# Mutating a minibinder against an XRE family regulator

A phenylalanine sits on one of the target's helices, among nonpolar neighbours and close to a strand whose backbone can pair with a partner. The target is an XRE family transcriptional regulator from Bifidobacteriaceae, possibly one domain of it, and the binder is a 70-residue minibinder. Every structure and binding outcome here is computed by a model, not measured.

Target: MSNLDYNLPEPTKAQLEYARYLSRFQAPRERRTLFARTESDIAAAFREETANHSWNADDLASQAGIDPRFADALLQRGEAPIEAVFSAADALGIDIAALPLSSLGNTR

Starting binder: SEEIKFADLFEIGKKGEDVVVSFRIEGDNIRVSVFDSKSGKELSITIPKSQLSELKEKVENLIKEIKLLN

This is the structural model for those sequences.
């Protein structure tokens, strides 16, 4: 069966190497590593984890201690002040890995 | 000071060929790590959330430093 409307990037070599590195340092609590290349990646992952907690946007805002408007913007567009992004990430148990553009095949 | 958007950190990645930059929140602090996939080396620093306006510069410096180790 073919899938439509999914735009998930293939893991790069750098992402795979980083995942192997992280496997040696298991945290006391479960955390998800997000490999983000765009704000869309941020939004999609944060929506997924918010749903996994059975939270809506207001619940995320309350748990992260951030303005509900930032929680909405984060879940819709991945657009929020960096403090709000990190506070939401902590509430959701997300560690963020940001990759260089060269791993996306843009330039040499 | 001006708010930094997380998207601004994607531009920093351009300077770190084969480097993964990661952020982990540890209470009132952010653990910032750079991992060089070619050498397998890692450097990390911990900064207080009050210094997030400086995060971009600190990440750039970590990338520069890990490259000098290789």
């Amino acid at each position: 069966m073919s899938n439509l409307d999914y735009n998930l990037p293939e893991p790069t070599k750098a992402q795979l190497e980083y995942a192997r590195y992280l496997s040696r340092f298991q945290a006391p609590r479960e955390r998800r590593t997000l490999f983000a290349r765009t704000e869309s990646d941020i939004a999609a992952a944060f929506r997924e984890e918010t749903a996994n907690h059975s939270w809506n946007a207001d619940d995320l805002a309350s748990q992260a201690g951030i303005d509900p408007r930032f929680a909405d913007a984060l879940l819709q567009r991945g657009e929020a002040p960096i403090e709000a992004v990190f506070s939401a990430a902590d509430a959701l148990g997300i560690d963020i890995a940001a990759l260089p553009l060269s791993s996306l095949g843009n330039t040499r | 000071s001006e708010e930094i958007k997380f998207a601004d950190l994607f531009e920093i990645g351009k300077k770190g060929e084969d480097v993964v930059v990661s952020f982990r929140i540890e209470g009132d602090n952010i653990r910032v790590s750079v991992f060089d996939s070619k050498s397998g080396k890692e450097l990390s620093i911990t900064i207080p959330k009050s210094q997030l306006s400086e995060l971009k510069e600190k990440v750039e410096n970590l990338i520069k430093e890990i490259k000098l180790l290789n």

That phenylalanine is the target's Phe86, and the binder's Phe6, Phe23, Ile25, Ile30, Leu52 and Leu55 gather around it. Nearby, binder strand 1 pairs with target Ile96 and Ala98. All mutations are in the binder, and each candidate is made from the running best, initially the starting design.

## R24Y

Relative to the running best, would R24Y be expected to raise or lower binding?

Prediction: Neither; binding likely stays about the same.

On binder strand 1, Arg24 forms a salt bridge with target Asp95. Tyrosine keeps the contact but has no charge to offer. Binder Ile25 gains a backbone hydrogen bond to Asp95, while binder Phe35 and Ser37 lose target Glu17. The salt bridge seems dispensable, or its loss is offset. The running best stays.

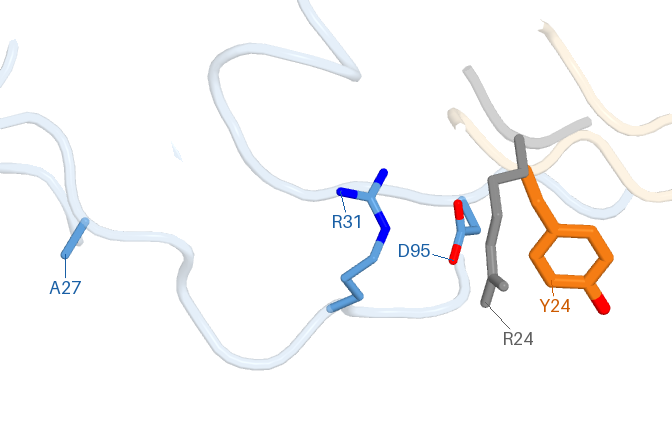
R24Y near target Arg31 and Asp95, with the old side chain gray, the new one orange and target residues blue. These views use one predicted model apiece and draw its polar contacts as dashes; the text goes by what most predictions agree on, which may be fewer bonds.

## F6M, I25V and E42Y

With F6M, I25V and E42Y together, does predicted binding drop?

Prediction: Yes, it drops.

Phe6, on binder helix 1, nestles among target Ile42, Ile82, Val85, Phe86 and Ile96. Binder Ile25 touches target Phe86 and Asp90, and binder Glu42 hydrogen-bonds to target Tyr21. The model cannot place the variant reliably, so its contacts are unknown. Flexible methionine may fill the pocket less well than a ring, but the mutations cannot be judged separately.

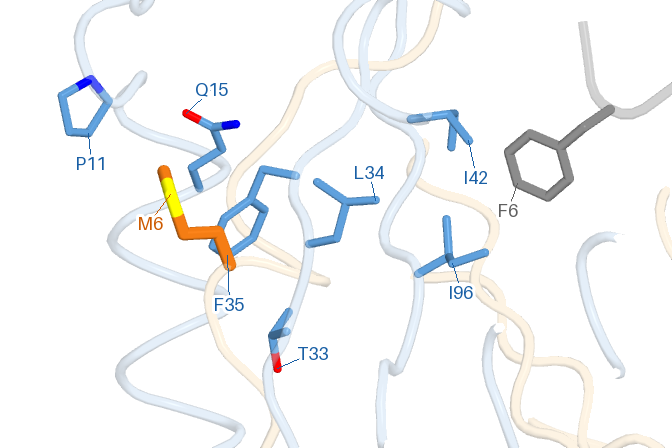
F6M, with the variant laid onto the earlier pose, shown with target Thr33, Ile42 and Ile96.

## K5Q

Rank K5Q against the running best: which is predicted to bind more strongly?

Prediction: The running best binds more strongly.

Lys5, in the binder's opening loop, only grazes target Ala80 and Ile82, yet the glutamine variant has no dependable pose. Such light contacts do not explain the loss. Positive charge may help near this acidic part of the target.

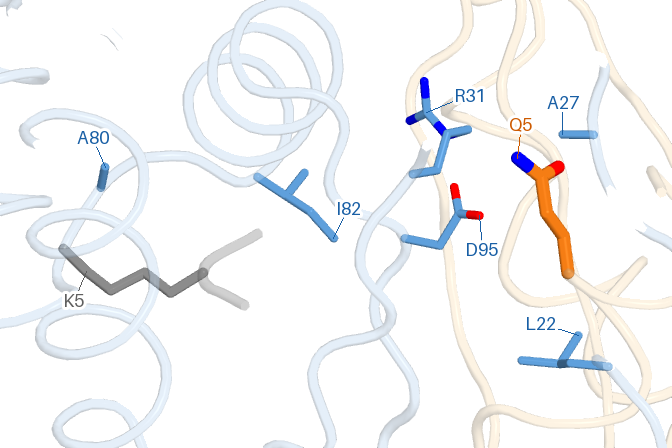
K5Q, with the variant laid onto the earlier pose, shown with target Ala80 and Ile82.

## F6M and S22R

What would you expect F6M with S22R to do to binding, if anything?

Prediction: Probably weaken it.

The binder again gives up its Phe6 ring. Its small Ser22, which hydrogen-bonds to target Tyr18 and lies against Ala97, becomes long and charged. No convincing complex emerges, and either mutation could be responsible.

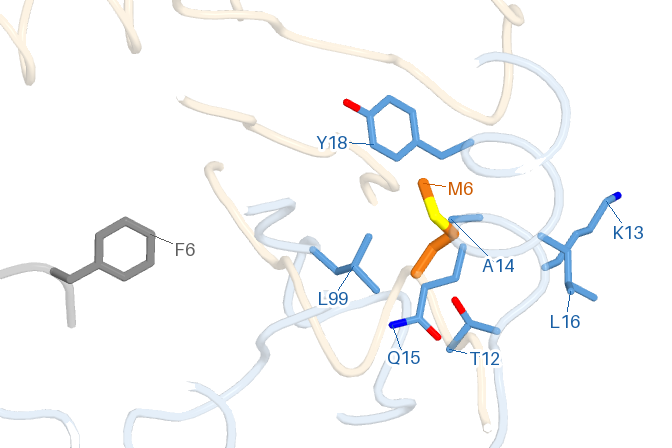
F6M, with the variant laid onto the earlier pose, shown with target Ala14, Tyr18 and Leu99.

## S22V and F23Q

Do S22V and F23Q reduce predicted binding?

Prediction: Yes, they reduce it.

Valine lacks the hydroxyl that binder Ser22 offers target Tyr18. Glutamine puts a polar amide where binder Phe23 meets target Phe86 and Ile96. Both are plausible costs, but the pose is uncertain and neither is tested alone.

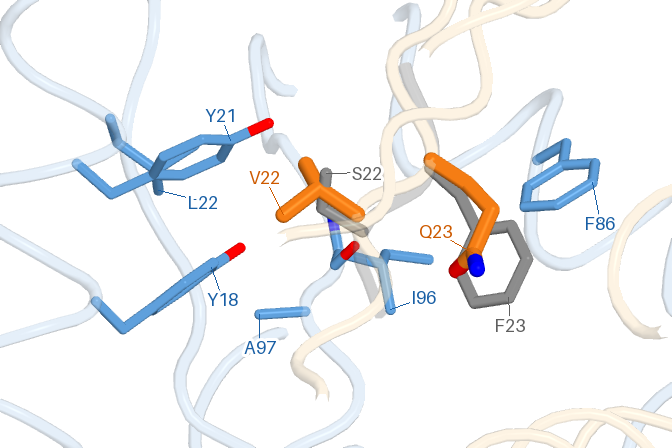
S22V and F23Q near target Tyr18, Phe86, Ile96 and Ala97.

## E3S

Is the E3S variant expected to retain less affinity than the running best?

Prediction: Yes, it retains less.

Glu3, in the binder's opening loop, rests against target Pro81. Serine may be too short to cover the proline ring, though the model finds no settled arrangement in which to check this.

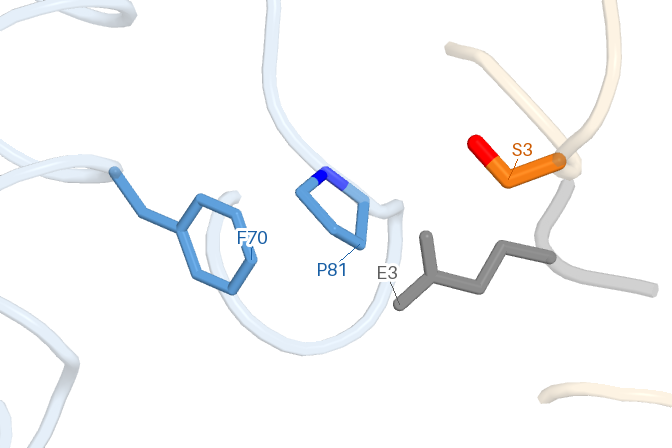
E3S near target Phe70 and Pro81.

## F6Y

Would F6Y be expected to raise or lower binding?

Prediction: Lower it, most likely.

Here binder Phe6 changes alone, gaining just a hydroxyl, and the model loses confidence in the pose. The pocket around target Ile42, Val85 and Ile96 is nonpolar, so it may offer that hydroxyl neither room nor a partner. The starting design remains the running best.

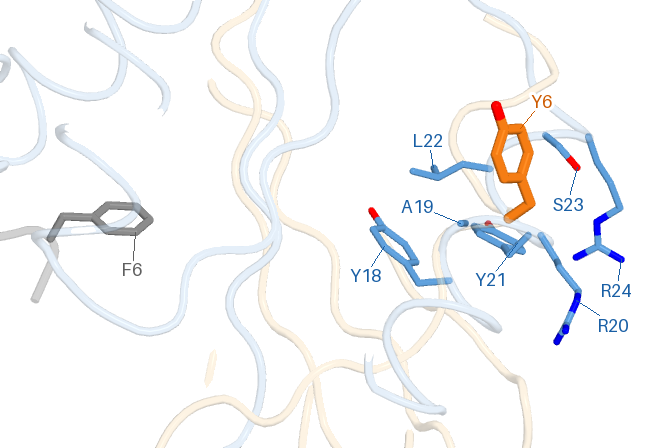
F6Y, with the variant laid onto the earlier pose, shown with target Tyr18, Tyr21 and Leu22.

## K5R, V21I and S22H

With K5R, V21I and S22H together, does predicted binding drop?

Prediction: No, it climbs.

Where binder Lys5 made only glancing contact, arginine forms a salt bridge with target Glu79. Binder Ile21 keeps valine's backbone hydrogen bond to target Ala98. Binder His22 trades serine's contacts with target Tyr18 and Ala97 for packing against Phe25 and Asp95.

Elsewhere, binder Ile25 gains a backbone hydrogen bond to target Arg31, while binder Lys14 and Val20 lose target Leu101 and Ala14, respectively. The charge pair and the new ring could both help, but the credit belongs to the set. All three mutations carry forward.

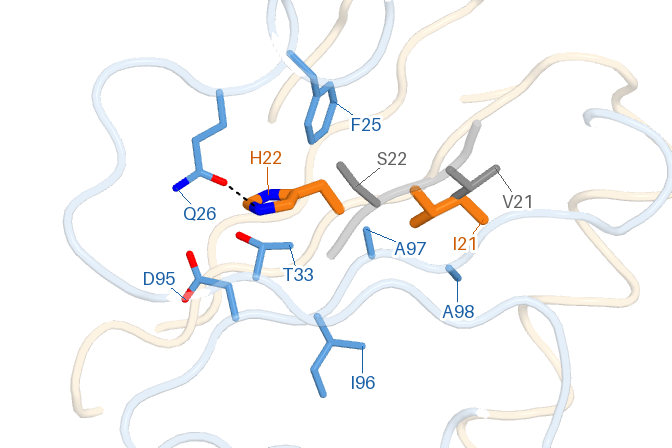
S22H and V21I near target Phe25, Asp95, Ala97 and Ala98.

## E3Q

Rank E3Q against the running best: which is predicted to bind more strongly?

Prediction: Neither; they look equivalent.

Glutamine lies against target Pro81 as glutamate does. Binder Lys14 regains target Leu101, and binder Ile25 loses its bond to target Arg31. Taken with E3S, this suggests that length matters more than charge here. Glu3 stays.

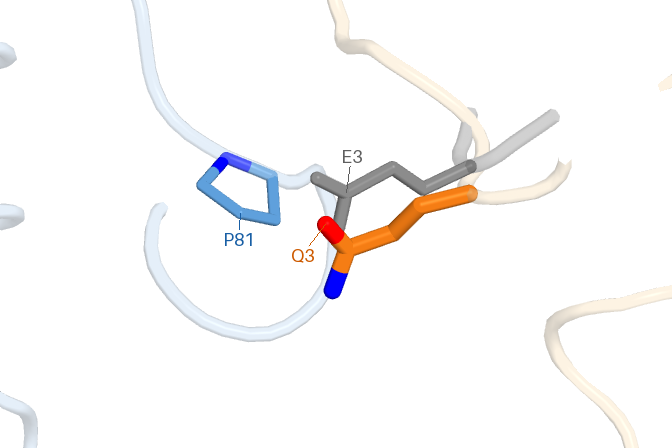
E3Q beside target Pro81.

## F23D

What would you expect F23D to do to binding, if anything?

Prediction: Probably weaken it greatly.

Binder Phe23 presses its ring against target Phe86 while its backbone pairs with Ile96. Aspartate yields no trustworthy pose. It likely removes nonpolar packing and puts a charge where shedding water is costly. Phe23 stays.

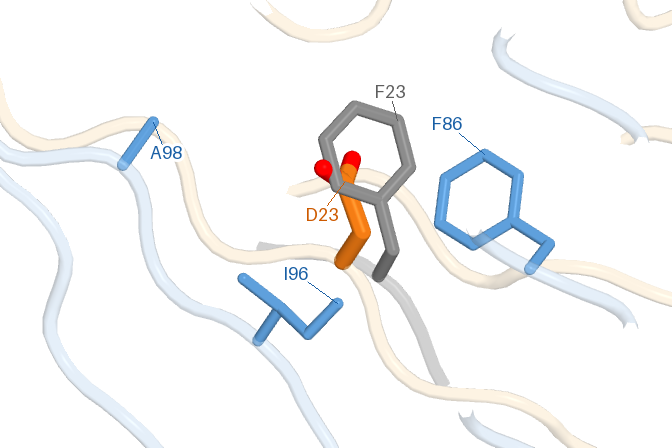
F23D near target Phe86, Ile96 and Ala98.

## G13T

Does G13T reduce predicted binding?

Prediction: No, it increases it.

Gly13, on binder helix 1, has no side chain and only brushes target Pro100. Threonine reaches target Ala98, Leu99 and Pro100, apparently filling empty space. Binder Ser37 also gains target Ala14, while the bond from binder Ile25 to target Arg31 disappears. G13T carries forward.

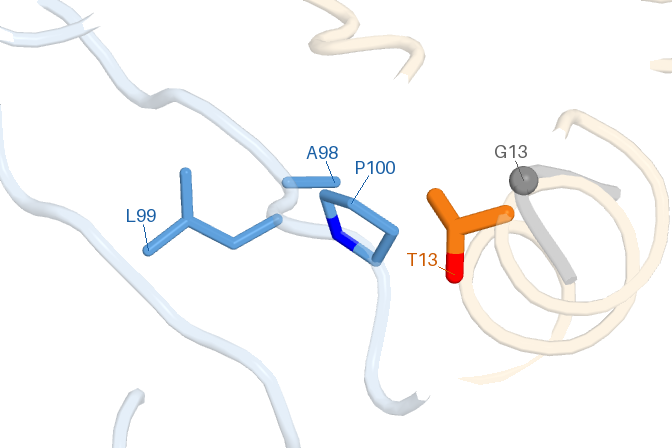
G13T beside target Ala98, Leu99 and Pro100.

## I25V

Is the I25V variant expected to retain less affinity than the running best?

Prediction: No, it holds more.

On binder strand 1, valine keeps isoleucine's contacts with target Phe86 and Asp90 and restores the backbone hydrogen bond to Arg31. Binder Phe35 and Ser37 lose target Glu17 and Ala14, respectively. The smaller side chain may let the strand settle better, although that bond comes and goes and is a weak explanation by itself.

I25V carries forward. Notice that it also belonged to an earlier losing trio: a combined result can hide a useful mutation.

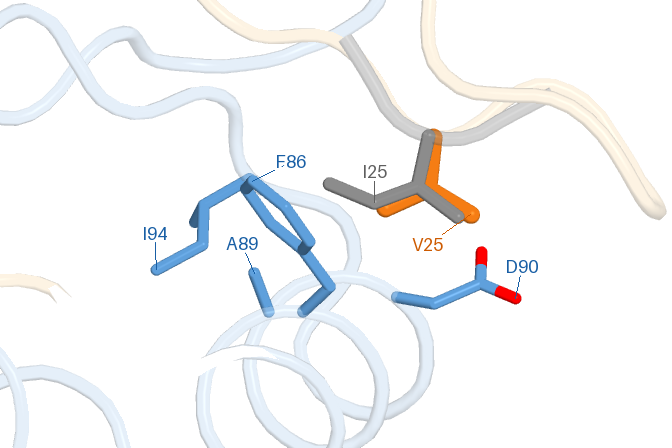
I25V near target Phe86, Ala89, Asp90 and Ile94.

## G16Y and E42S

Would G16Y with E42S be expected to raise or lower binding?

Prediction: Raise it, most likely.

Binder Gly16, in a loop, has no steady contact, and tyrosine merely skims target Pro100. On binder strand 3, Glu42 by now only grazes target Phe25, whereas serine sits against Tyr21.

Binder helix 1 shifts its contacts too. Ala7 gains a backbone hydrogen bond to target Glu39, and Phe10 packs against that residue. Binder Thr13 loses target Pro100 but hydrogen-bonds to the Leu99 backbone. The benefit may therefore be partly indirect, and neither mutation can claim it alone. Both carry forward.

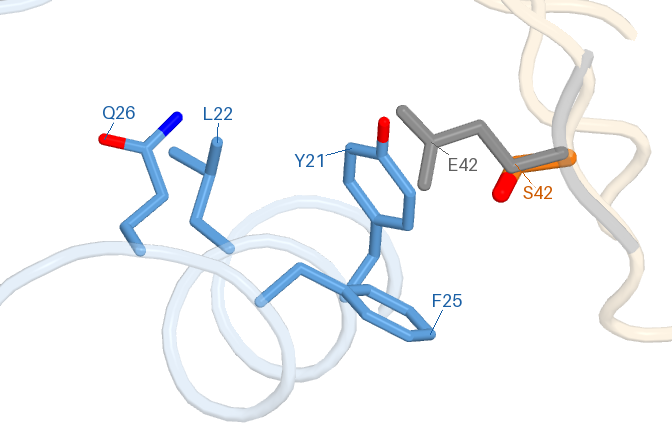
E42S near target Tyr21 and Phe25.

## S33E

With S33E, does predicted binding drop?

Prediction: No, it holds steady.

Ser33, on binder strand 2, scarcely reaches target Tyr21. Glutamate extends to both Tyr21 and Phe25, and binder His22 also gains contact with Phe25. Perhaps the cost of a charge beside these rings cancels the extra packing. Ser33 stays.

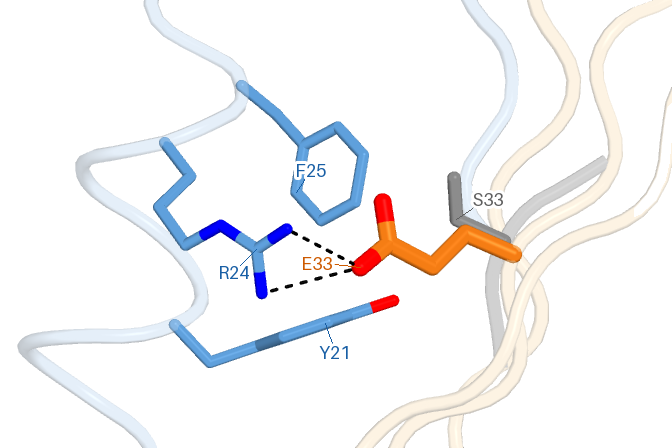
S33E near target Tyr21, Arg24 and Phe25.

## L52V

Rank L52V against the running best: which is predicted to bind more strongly?

Prediction: Neither; they look about equal.

On binder helix 2, valine touches target Glu83 and Phe86 just as leucine does, so a smaller nonpolar group seems sufficient. Binder Thr13 regains target Pro100, and binder His22 loses a contact with target Tyr18. Leu52 stays.

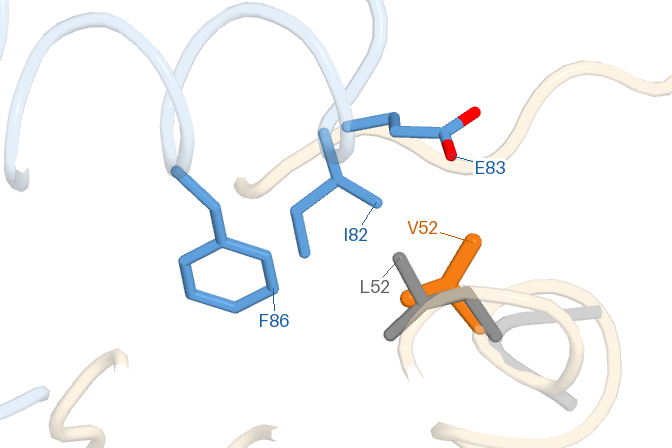
L52V near target Ile82, Glu83 and Phe86.

## F6K, F23I and L52Y

What would you expect F6K, F23I and L52Y together to do to binding?

Prediction: Probably weaken it greatly.

All three binder residues touch target Phe86. Lysine brings charge to a nonpolar pocket, isoleucine removes a ring, and tyrosine adds bulk. The model cannot dock the variant with confidence. Burying the lysine is a likely problem, but its share cannot be separated.

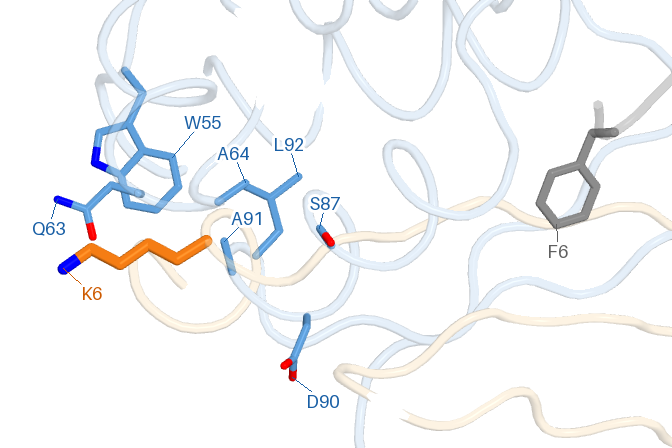
F6K, with the variant laid onto the earlier pose, shown with target Ser87, Asp90 and Leu92.

## F6V, A7T and Y16I

Do F6V, A7T and Y16I reduce predicted binding?

Prediction: Yes, they reduce it.

Binder Val6 still reaches target Ile82 and Val85 but loses Ile42, Phe86 and Ile96. Binder Thr7 touches target Glu39 without alanine's backbone hydrogen bond, and binder Ile16 skims target Pro100 as tyrosine does.

Binder Phe23 gains packing against target Ile96, but binder Arg5 loses a salt bridge, by now with target Glu39, and binder Thr13 stops packing against target Leu99. An underfilled pocket is a plausible cause, though it is not isolated. The running best stays.

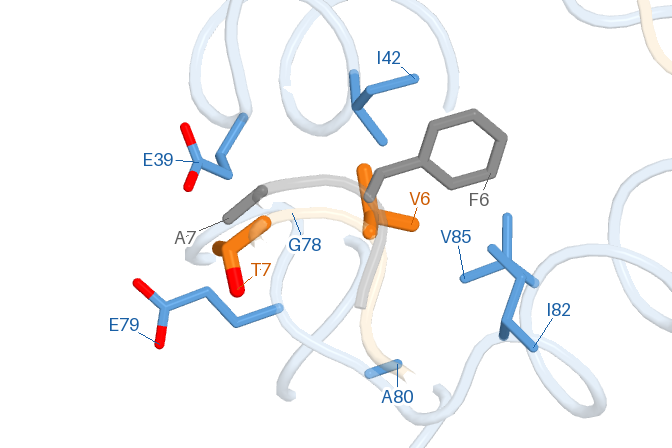
F6V and A7T near target Glu39, Ile42, Ile82 and Val85.

## What this target wants

The best design carries K5R, G13T, G16Y, V21I, S22H, I25V and E42S. It is predicted to bind far better than the start, with a confidently modelled interface.

Final binder: SEEIRFADLFEITKKYEDVVIHFRVEGDNIRVSVFDSKSGKSLSITIPKSQLSELKEKVENLIKEIKLLN

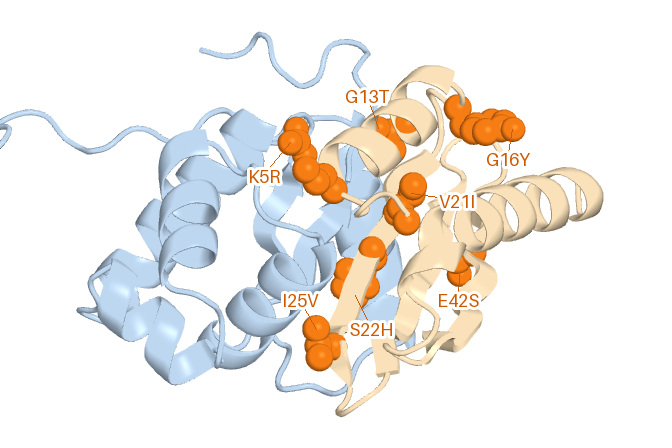
The final complex, with the target pale blue, the binder pale orange and side chains that differ from the start as orange spheres.

The predictions favor a nonpolar core around target Phe86, with phenylalanine at binder positions 6 and 23. Every candidate that replaces either loses ground, though only F6Y and F23D test them alone. Around that core, valine is preferred to isoleucine at binder position 25, and leucine or valine serves at 52.

The modelled interface also keeps backbone pairing from binder residues 4, 21 and 23 to target Ile82, Ala98 and Ile96, respectively. Binder Phe10 covers target Ala36 through Glu39, and threonine at binder position 13 fills the space beside target Ala98 and Leu99.

At the edges, the predictions favor a long side chain at binder position 3 against target Pro81, and a positive one at 5 near target Glu39 and Glu79. The binder's Arg5, Ile21 and His22 are supported only as a group, as are its Tyr16 and Ser42. Binder positions 24 and 33 tolerate the replacements tried, without gain.

The predictions argue against polar or charged groups in the core, against shortening binder residue 3 or neutralizing residue 5, and against assuming that extra contact always raises predicted affinity.